Editing a nanobody against a Pseudomonas ABM domain-containing protein

The starting design is a 125-residue nanobody with no reliably predicted position on its target, an ABM domain-containing protein from Pseudomonas. Every structure and binding outcome here is computed, not measured.

Target sequence: MLVSAINTVEIHANQGRSNEVGTRLPRMLDVLNSTTPCVAYTFTASKHDNASWIVSGYWQSETQMQAHFSHPELTGFMELLWSGAISHIQFNSFVVDANEVT

Starting nanobody: QVQLVESGGGLVQPGGSLRLSCAASGFTFSDYHMNWVRQPPGKGLEWVSDIWPNGTGSTYADSVEGRFTIIRDNDKKMVYLQMTSLKTEDTAVYYCARFPNFISPNSFLYRIDYEGQGTQVTVSS

Numbering runs sequentially along each chain, not by an antibody scheme. Each step edits the running best, initially the starting design, so edited residues always belong to the binder.

1. What is the predicted outcome of histidine 33 to asparagine, phenylalanine 102 to leucine, leucine 109 to isoleucine and isoleucine 112 to proline, all at positions without dependable contacts? A reduction in binding, so the start stays. Neither design docks convincingly, leaving the loss unexplained.

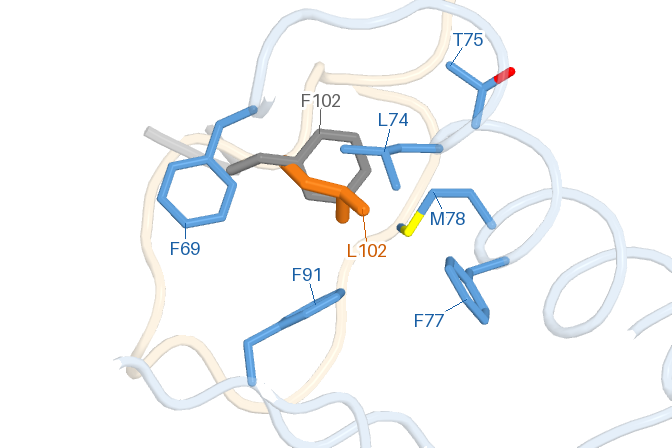
Phenylalanine 102 to leucine, with the old side chain gray, the new one orange, and target residues including Phe69, Met78 and Phe91 blue. In every panel, a dashed line is a polar contact in that particular model; a bond that most other predictions lack is treated as absent in the text.

2. With isoleucine 103 to phenylalanine and leucine 109 to valine, neither having known partners, is the variant predicted to bind less well than the running best? Yes, less well, and it is dropped. One side chain grows and the other shrinks, but the placement is too uncertain to say which matters.

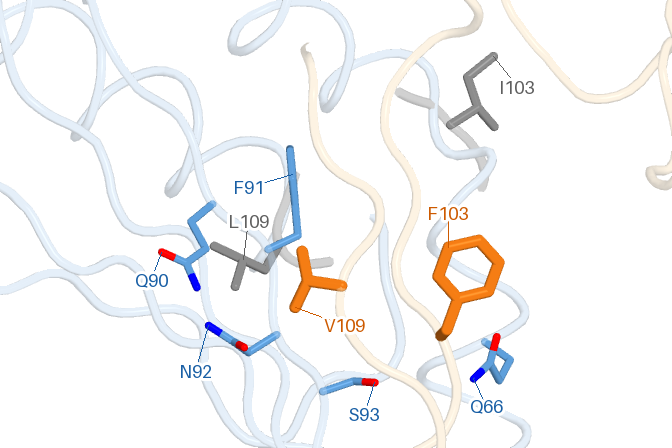
Isoleucine 103 to phenylalanine and leucine 109 to valine, superposed near target Gln66, Gln90 and Phe91.

3. Is a colleague correct to expect poorer binding from serine 107 to leucine, phenylalanine 108 to leucine, tyrosine 110 to histidine and aspartate 113 to glutamate, whose contacts are also unknown? Yes, the prediction agrees, and the start stays. Reworking this stretch of CDR3, the long third binding loop, yields no trustworthy structure to interpret.

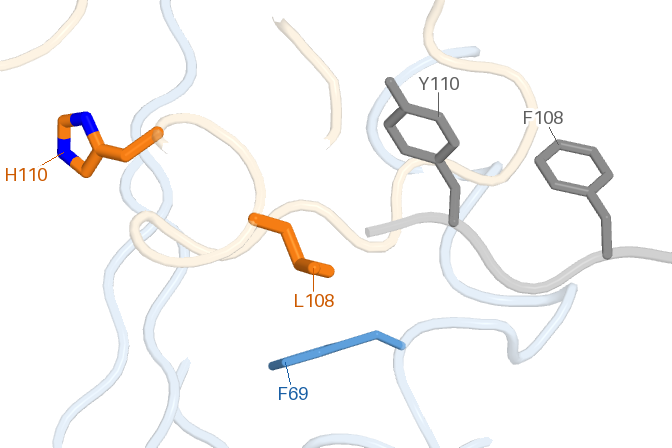
Tyrosine 110 to histidine and phenylalanine 108 to leucine, superposed near target Phe69.

4. What comes of histidine 33 to tryptophan and asparagine 106 to lysine, again without established partners? Weaker predicted binding, so neither is kept. A larger ring and an added positive charge leave the docking unresolved.

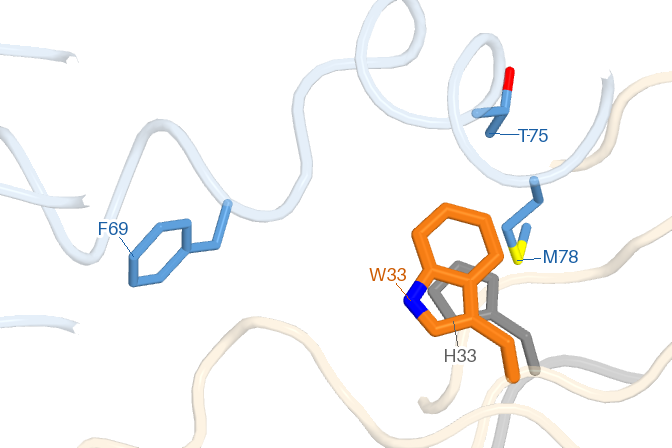
Histidine 33 to tryptophan, with target Phe69, Thr75 and Met78.

5. Do isoleucine 103 to glycine and tyrosine 110 to aspartate, in a loop with no settled contacts, weaken predicted binding? No, it is far better, and this becomes the running best. The binder now has a definite position, with Gly103 grazing target Gln66, Phe69 and Ser93, and Asp110 just reaching target His88. Such light contacts suggest that the gain comes from removing an obstacle, perhaps the bulky isoleucine, though neither edit is tested alone.

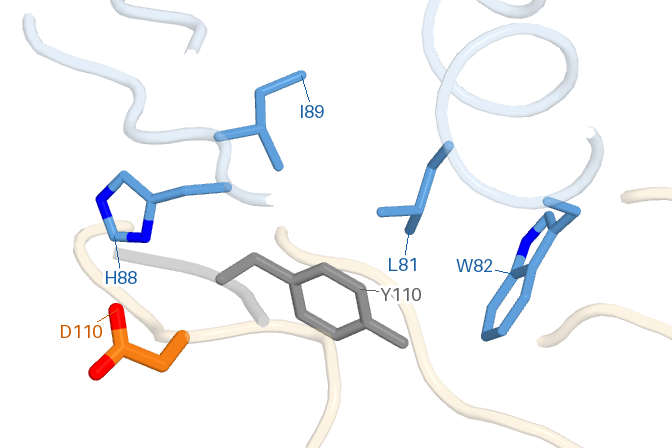
Tyrosine 110 to aspartate, with target Leu81, Trp82, His88 and Ile89.

6. Is it true that tryptophan 52 to leucine and isoleucine 112 to proline lower predicted binding? Trp52 hydrogen-bonds to the target's Phe69 backbone and rests against its Ser70, His71 and Thr75, while Ile112 has no steady partner. No, modelled binding is stronger, and both edits carry forward. Leu52 retains target Ser70, and Pro112 meets target Trp82. Binder Trp47 also reaches target Thr75, and the backbones of binder Asn106 and Ser107 bond to target Asn92 and Phe91. Proline may stiffen the loop while offering a nonpolar ring to the tryptophan.

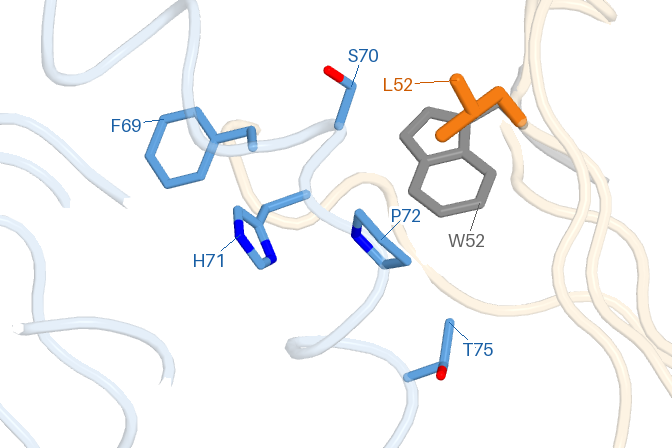
Tryptophan 52 to leucine, with target Phe69, Ser70, His71 and Thr75.

7. What is the predicted outcome of glycine 57 to isoleucine and aspartate 110 to tyrosine, when Gly57 has no lasting contact and Asp110 hydrogen-bonds to target His88? No meaningful shift, so the step 6 design stays. Ile57 touches target Ser70, while Tyr110 lies on target Leu81 and pairs backbones with target Ile89. Binder Asn106 trades its bonds to target Phe91 and Asn92 for one to Ser93, so gains and losses may cancel.

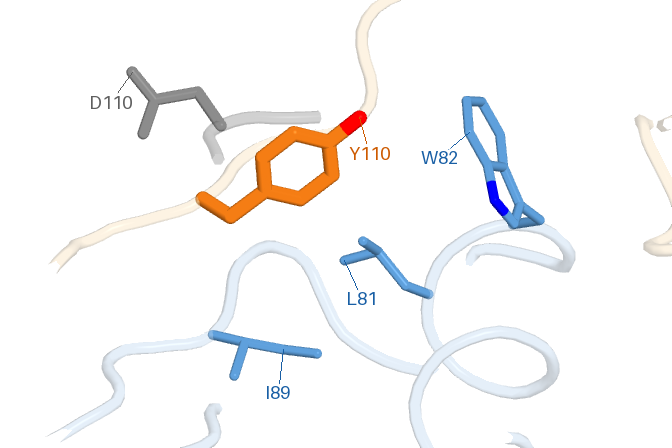
Aspartate 110 to tyrosine, superposed near target Leu81, Trp82 and Ile89.

8. Is binding predicted to suffer from aspartate 50 to threonine and serine 107 to tyrosine, where Asp50 touches target Thr75 and Met78 and Ser107 pairs backbones with target Phe91? Yes, greatly, and both are dropped. Those contacts survive, and Tyr107 also leans on target Phe91. However, binder Asn35 loses a hydrogen bond to target Trp82, and binder Trp47 and Thr59 leave target Thr75, suggesting that the nanobody's body sits less snugly.

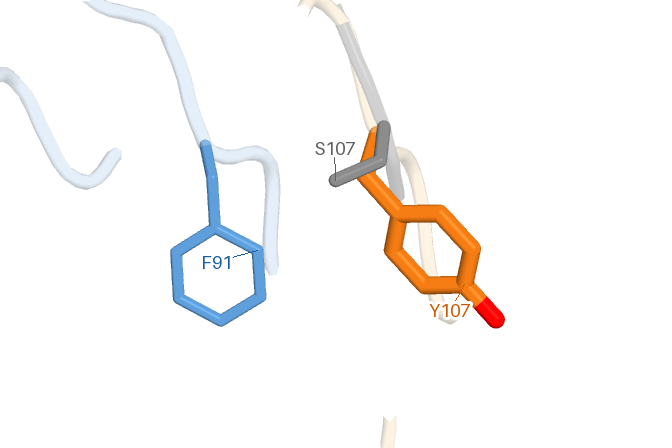
Serine 107 to tyrosine, with target Phe91.

9. Should we expect poorer binding from histidine 33 to valine, leucine 52 to phenylalanine, phenylalanine 108 to leucine and leucine 109 to glutamine? On the target, the first touches Met78, the second Ser70, the third His88 and Gln90, and the fourth Leu81 and the Ile89 backbone. Yes, predicted binding is far poorer, and the running best stands. No reliable placement remains, possibly because several packing contacts change together, including a nonpolar one turned polar.

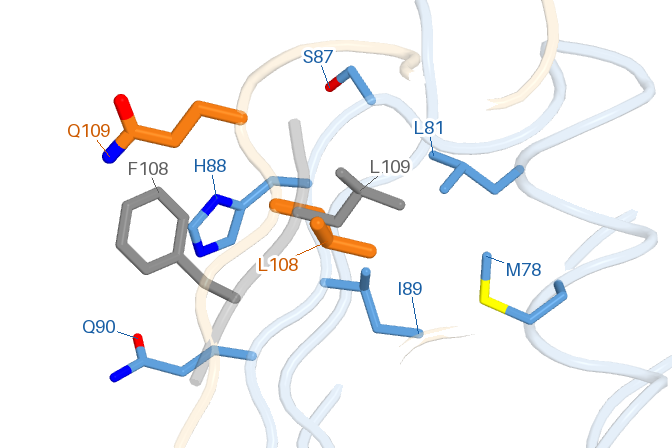
Phenylalanine 108 to leucine and leucine 109 to glutamine, with target Leu81, His88, Ile89 and Gln90.

10. What follows from histidine 33 to isoleucine and asparagine 106 to tyrosine, when His33 touches target Met78 and Asn106 hydrogen-bonds to target Gln90, Phe91 and Asn92? A large predicted reduction, so neither is kept. The docking becomes uncertain. Tyrosine may be too large for asparagine's place along the target strand, although losing His33 could also be responsible.

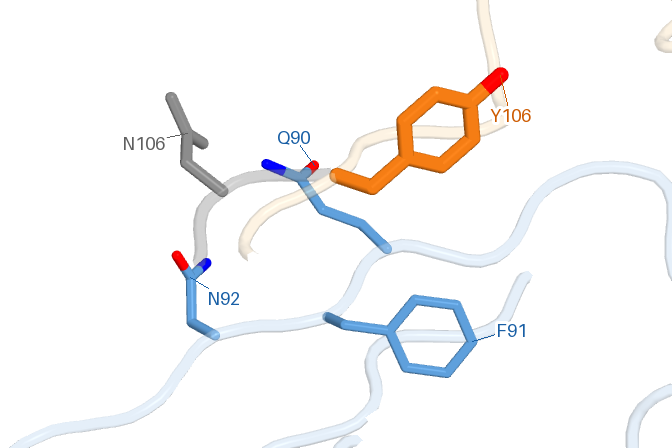
Asparagine 106 to tyrosine, superposed near target Gln90, Phe91 and Asn92.

11. Do phenylalanine 99 to tyrosine and phenylalanine 102 to valine weaken modelled binding? Both rings touch target Met78 and Phe91, with Phe99 also reaching target Leu81, and Phe102 target Phe69 and Leu74. Yes, severely, and the variant is set aside. It has no dependable position. Valine probably underfills this hydrophobic patch, and tyrosine may bury a hydroxyl without a partner.

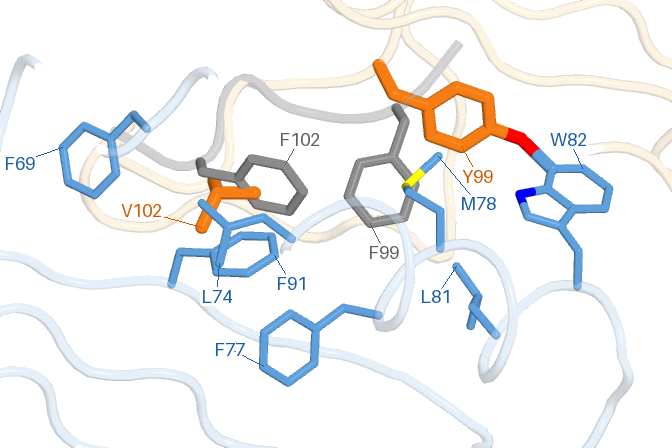
Phenylalanine 102 to valine and phenylalanine 99 to tyrosine, with target Phe69, Met78, Leu81 and Phe91.

12. Is a colleague correct that histidine 33 to leucine and asparagine 106 to arginine, facing target Met78 and the target's Gln90 to Asn92 stretch respectively, reduce predicted binding? Yes, by a wide margin, and both are dropped. The binder cannot be placed with confidence. Long, charged arginine may fit the strand poorly, but its effect is again entangled with the loss of His33.

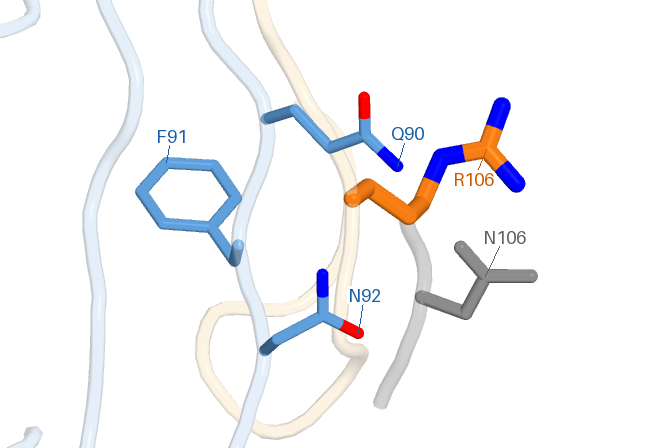
Asparagine 106 to arginine, superposed near target Gln90, Phe91 and Asn92.

13. What is the outcome of phenylalanine 99 to aspartate and arginine 111 to glutamine? Phe99 sits among target Met78, Leu81 and Phe91, while Arg111 touches target Gly84 and bonds to the backbones of target Leu81 and Ser87. Predicted binding falls sharply, so the step 6 design stays. No convincing complex forms, plausibly because burying a charge among nonpolar residues is costly, and glutamine lacks arginine's reach.

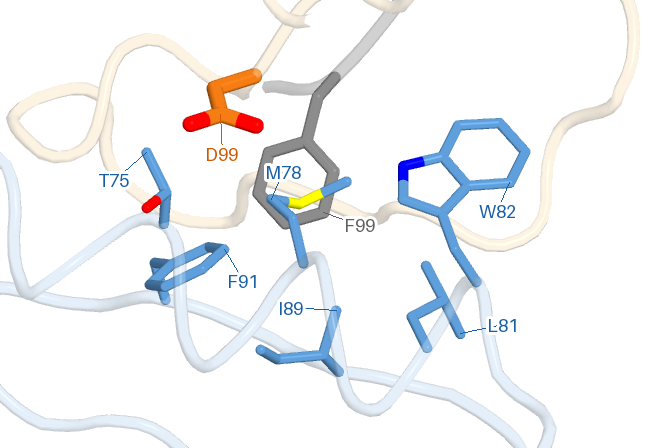
Phenylalanine 99 to aspartate, with target Met78, Leu81, Ile89 and Phe91.

14. With phenylalanine 102 to tryptophan, glycine 103 to alanine, proline 105 to serine and aspartate 110 to tyrosine, does the variant bind less well? Phe102 lies among target Phe69, Leu74, Met78 and Phe91, Gly103 and Pro105 only skim the target, and Asp110 bonds to target His88. No, it is predicted to bind better and becomes the running best. Trp102 exchanges target Met78 for Phe77, Ala103 rests on target Phe69, and Ser105 makes only glancing contact. The loop's backbone pairing shifts, joining binder Asn106, Phe108 and Tyr110 to target Ser93, Phe91 and Ile89. Tyr110 also covers target Leu81, but it brings no net gain alongside Ile57 in step 7, so fuller packing at 102 and 103 may contribute.

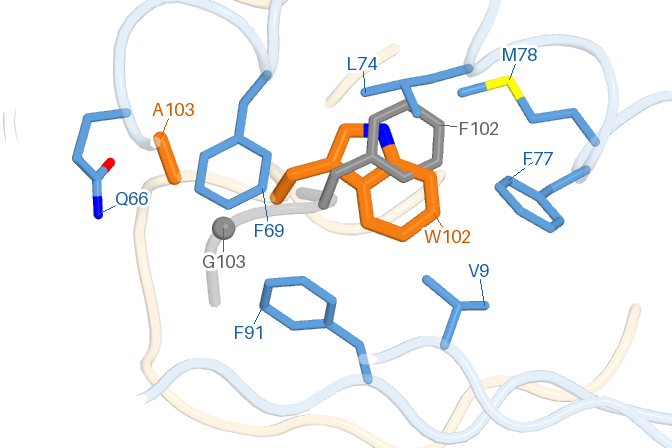
Phenylalanine 102 to tryptophan and glycine 103 to alanine, with target Phe69, Leu74, Phe77 and Phe91.

15. Is it true that phenylalanine 99 to glycine and leucine 109 to isoleucine impair predicted binding, given that Phe99 touches target Met78 and Ile89, and Leu109 target His88 and Gln90? Yes, and neither is kept. Ile109 retains its partners, but Gly99 has no steady contact. Binder Pro100 and Tyr110 take up contact with target Met78, apparently without making up for the missing ring.

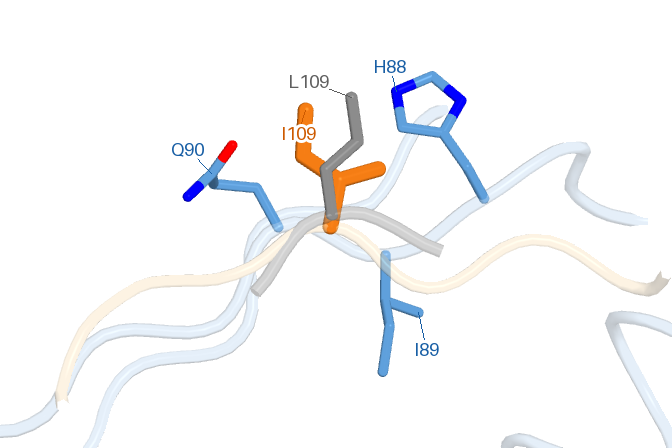
Leucine 109 to isoleucine, with target His88, Ile89 and Gln90.

16. What comes of threonine 59 to valine, phenylalanine 108 to isoleucine, arginine 111 to lysine and aspartate 113 to glutamate? On the target, the first touches Pro72 and Thr75, the second Gln90 and Phe91, the third His88, and the fourth faintly Trp82. The prediction is a large reduction, so the running best stands. Val59 keeps its contacts, but Ile108 trades target Phe91 for packing on His88 and Gln90, Lys111 moves to target Leu81 and Trp82, and Glu113 has no stable partner. Though conservative, these edits seem to disturb the strand pairing.

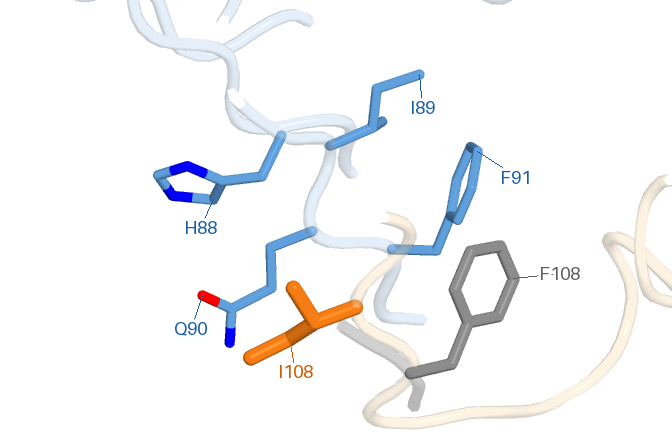
Phenylalanine 108 to isoleucine, with target His88, Gln90 and Phe91.

17. Is predicted binding weaker with asparagine 106 to arginine, serine 107 to methionine, phenylalanine 108 to asparagine and arginine 111 to serine, where the first three hydrogen-bond along target Gln90 to Ser93 and the last touches target His88? Yes, far weaker, and all are dropped. The binder loses its defined position, perhaps because the small polar side chains and the ring supporting the strand pairing disappear together.

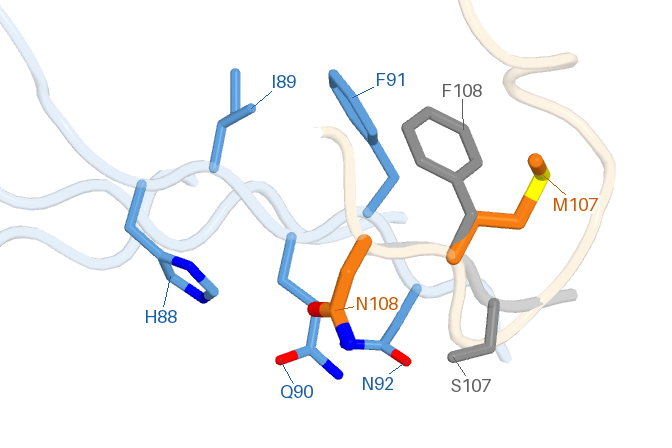
Serine 107 to methionine and phenylalanine 108 to asparagine, with target Gln90, Phe91 and Asn92.

18. Should we expect poorer binding from leucine 52 to tryptophan and tryptophan 102 to leucine, when Leu52 touches target Ser70 and Trp102 sits among target Phe69, Leu74, Phe77 and Phe91? Yes, predicted binding is much poorer, and neither is kept. Trp52 gains contacts, but Leu102 loses target Leu74 and Phe77, and binder Leu45 and Trp47 leave target Trp82 and Thr75 respectively. Leucine probably underfills the patch, while bulk at 52 may displace the nanobody's body, consistent with step 6.

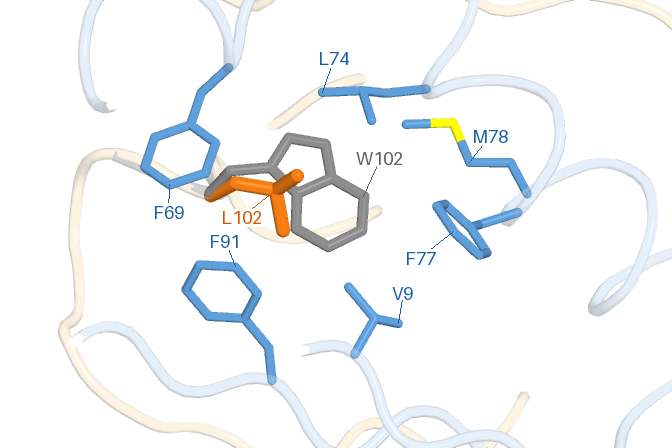
Tryptophan 102 to leucine, with target Phe69, Leu74, Phe77 and Phe91.

The overall best is the step 14 design, which has a confidently modelled interface and is predicted to bind far better than the start. It carries Leu52, Trp102, Ala103, Ser105 and Pro112, with position 110 back at its original tyrosine.

Its sequence: QVQLVESGGGLVQPGGSLRLSCAASGFTFSDYHMNWVRQPPGKGLEWVSDILPNGTGSTYADSVEGRFTIIRDNDKKMVYLQMTSLKTEDTAVYYCARFPNWASSNSFLYRPDYEGQGTQVTVSS

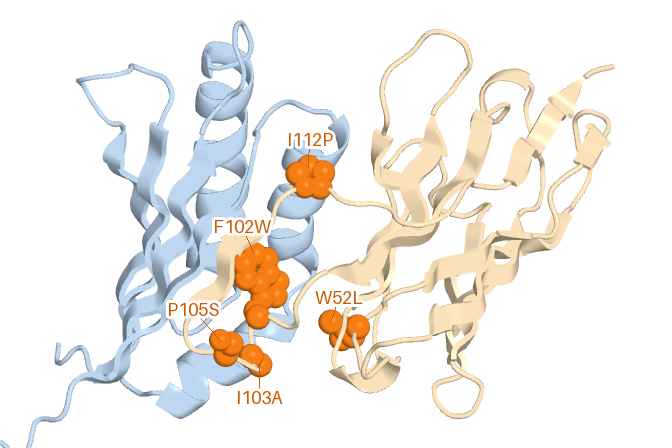
The whole final complex, with the target pale blue, the binder pale orange and side chains that differ from the start as orange spheres.

What does this target want from a binder? Since every step combines edits, preferences at single positions are inferences. The predictions favor aromatic side chains on its hydrophobic face: Trp102 against target Phe69, Leu74, Phe77 and Phe91, and Phe99 against target Met78 and Ile89, with a small residue at 103. They also favor a loop that pairs with the target strand from Ile89 to Ser93, supported by small, polar Asn106 and Ser107, aromatic Phe108, nonpolar Leu109 and the long side chain of Arg111. Position 110 accepts tyrosine or aspartate.

Along the target's helical surface, the favored design surrounds target Trp82 with binder Val37, Leu45, Trp47, Ala97, Pro112 and Tyr114, and keeps binder His33 and Asp50 on target Met78. The predictions argue against smaller or more polar residues at 99 and 102, bulk at 52, 103, 106 and 107, and replacing His33, Phe108 or Arg111.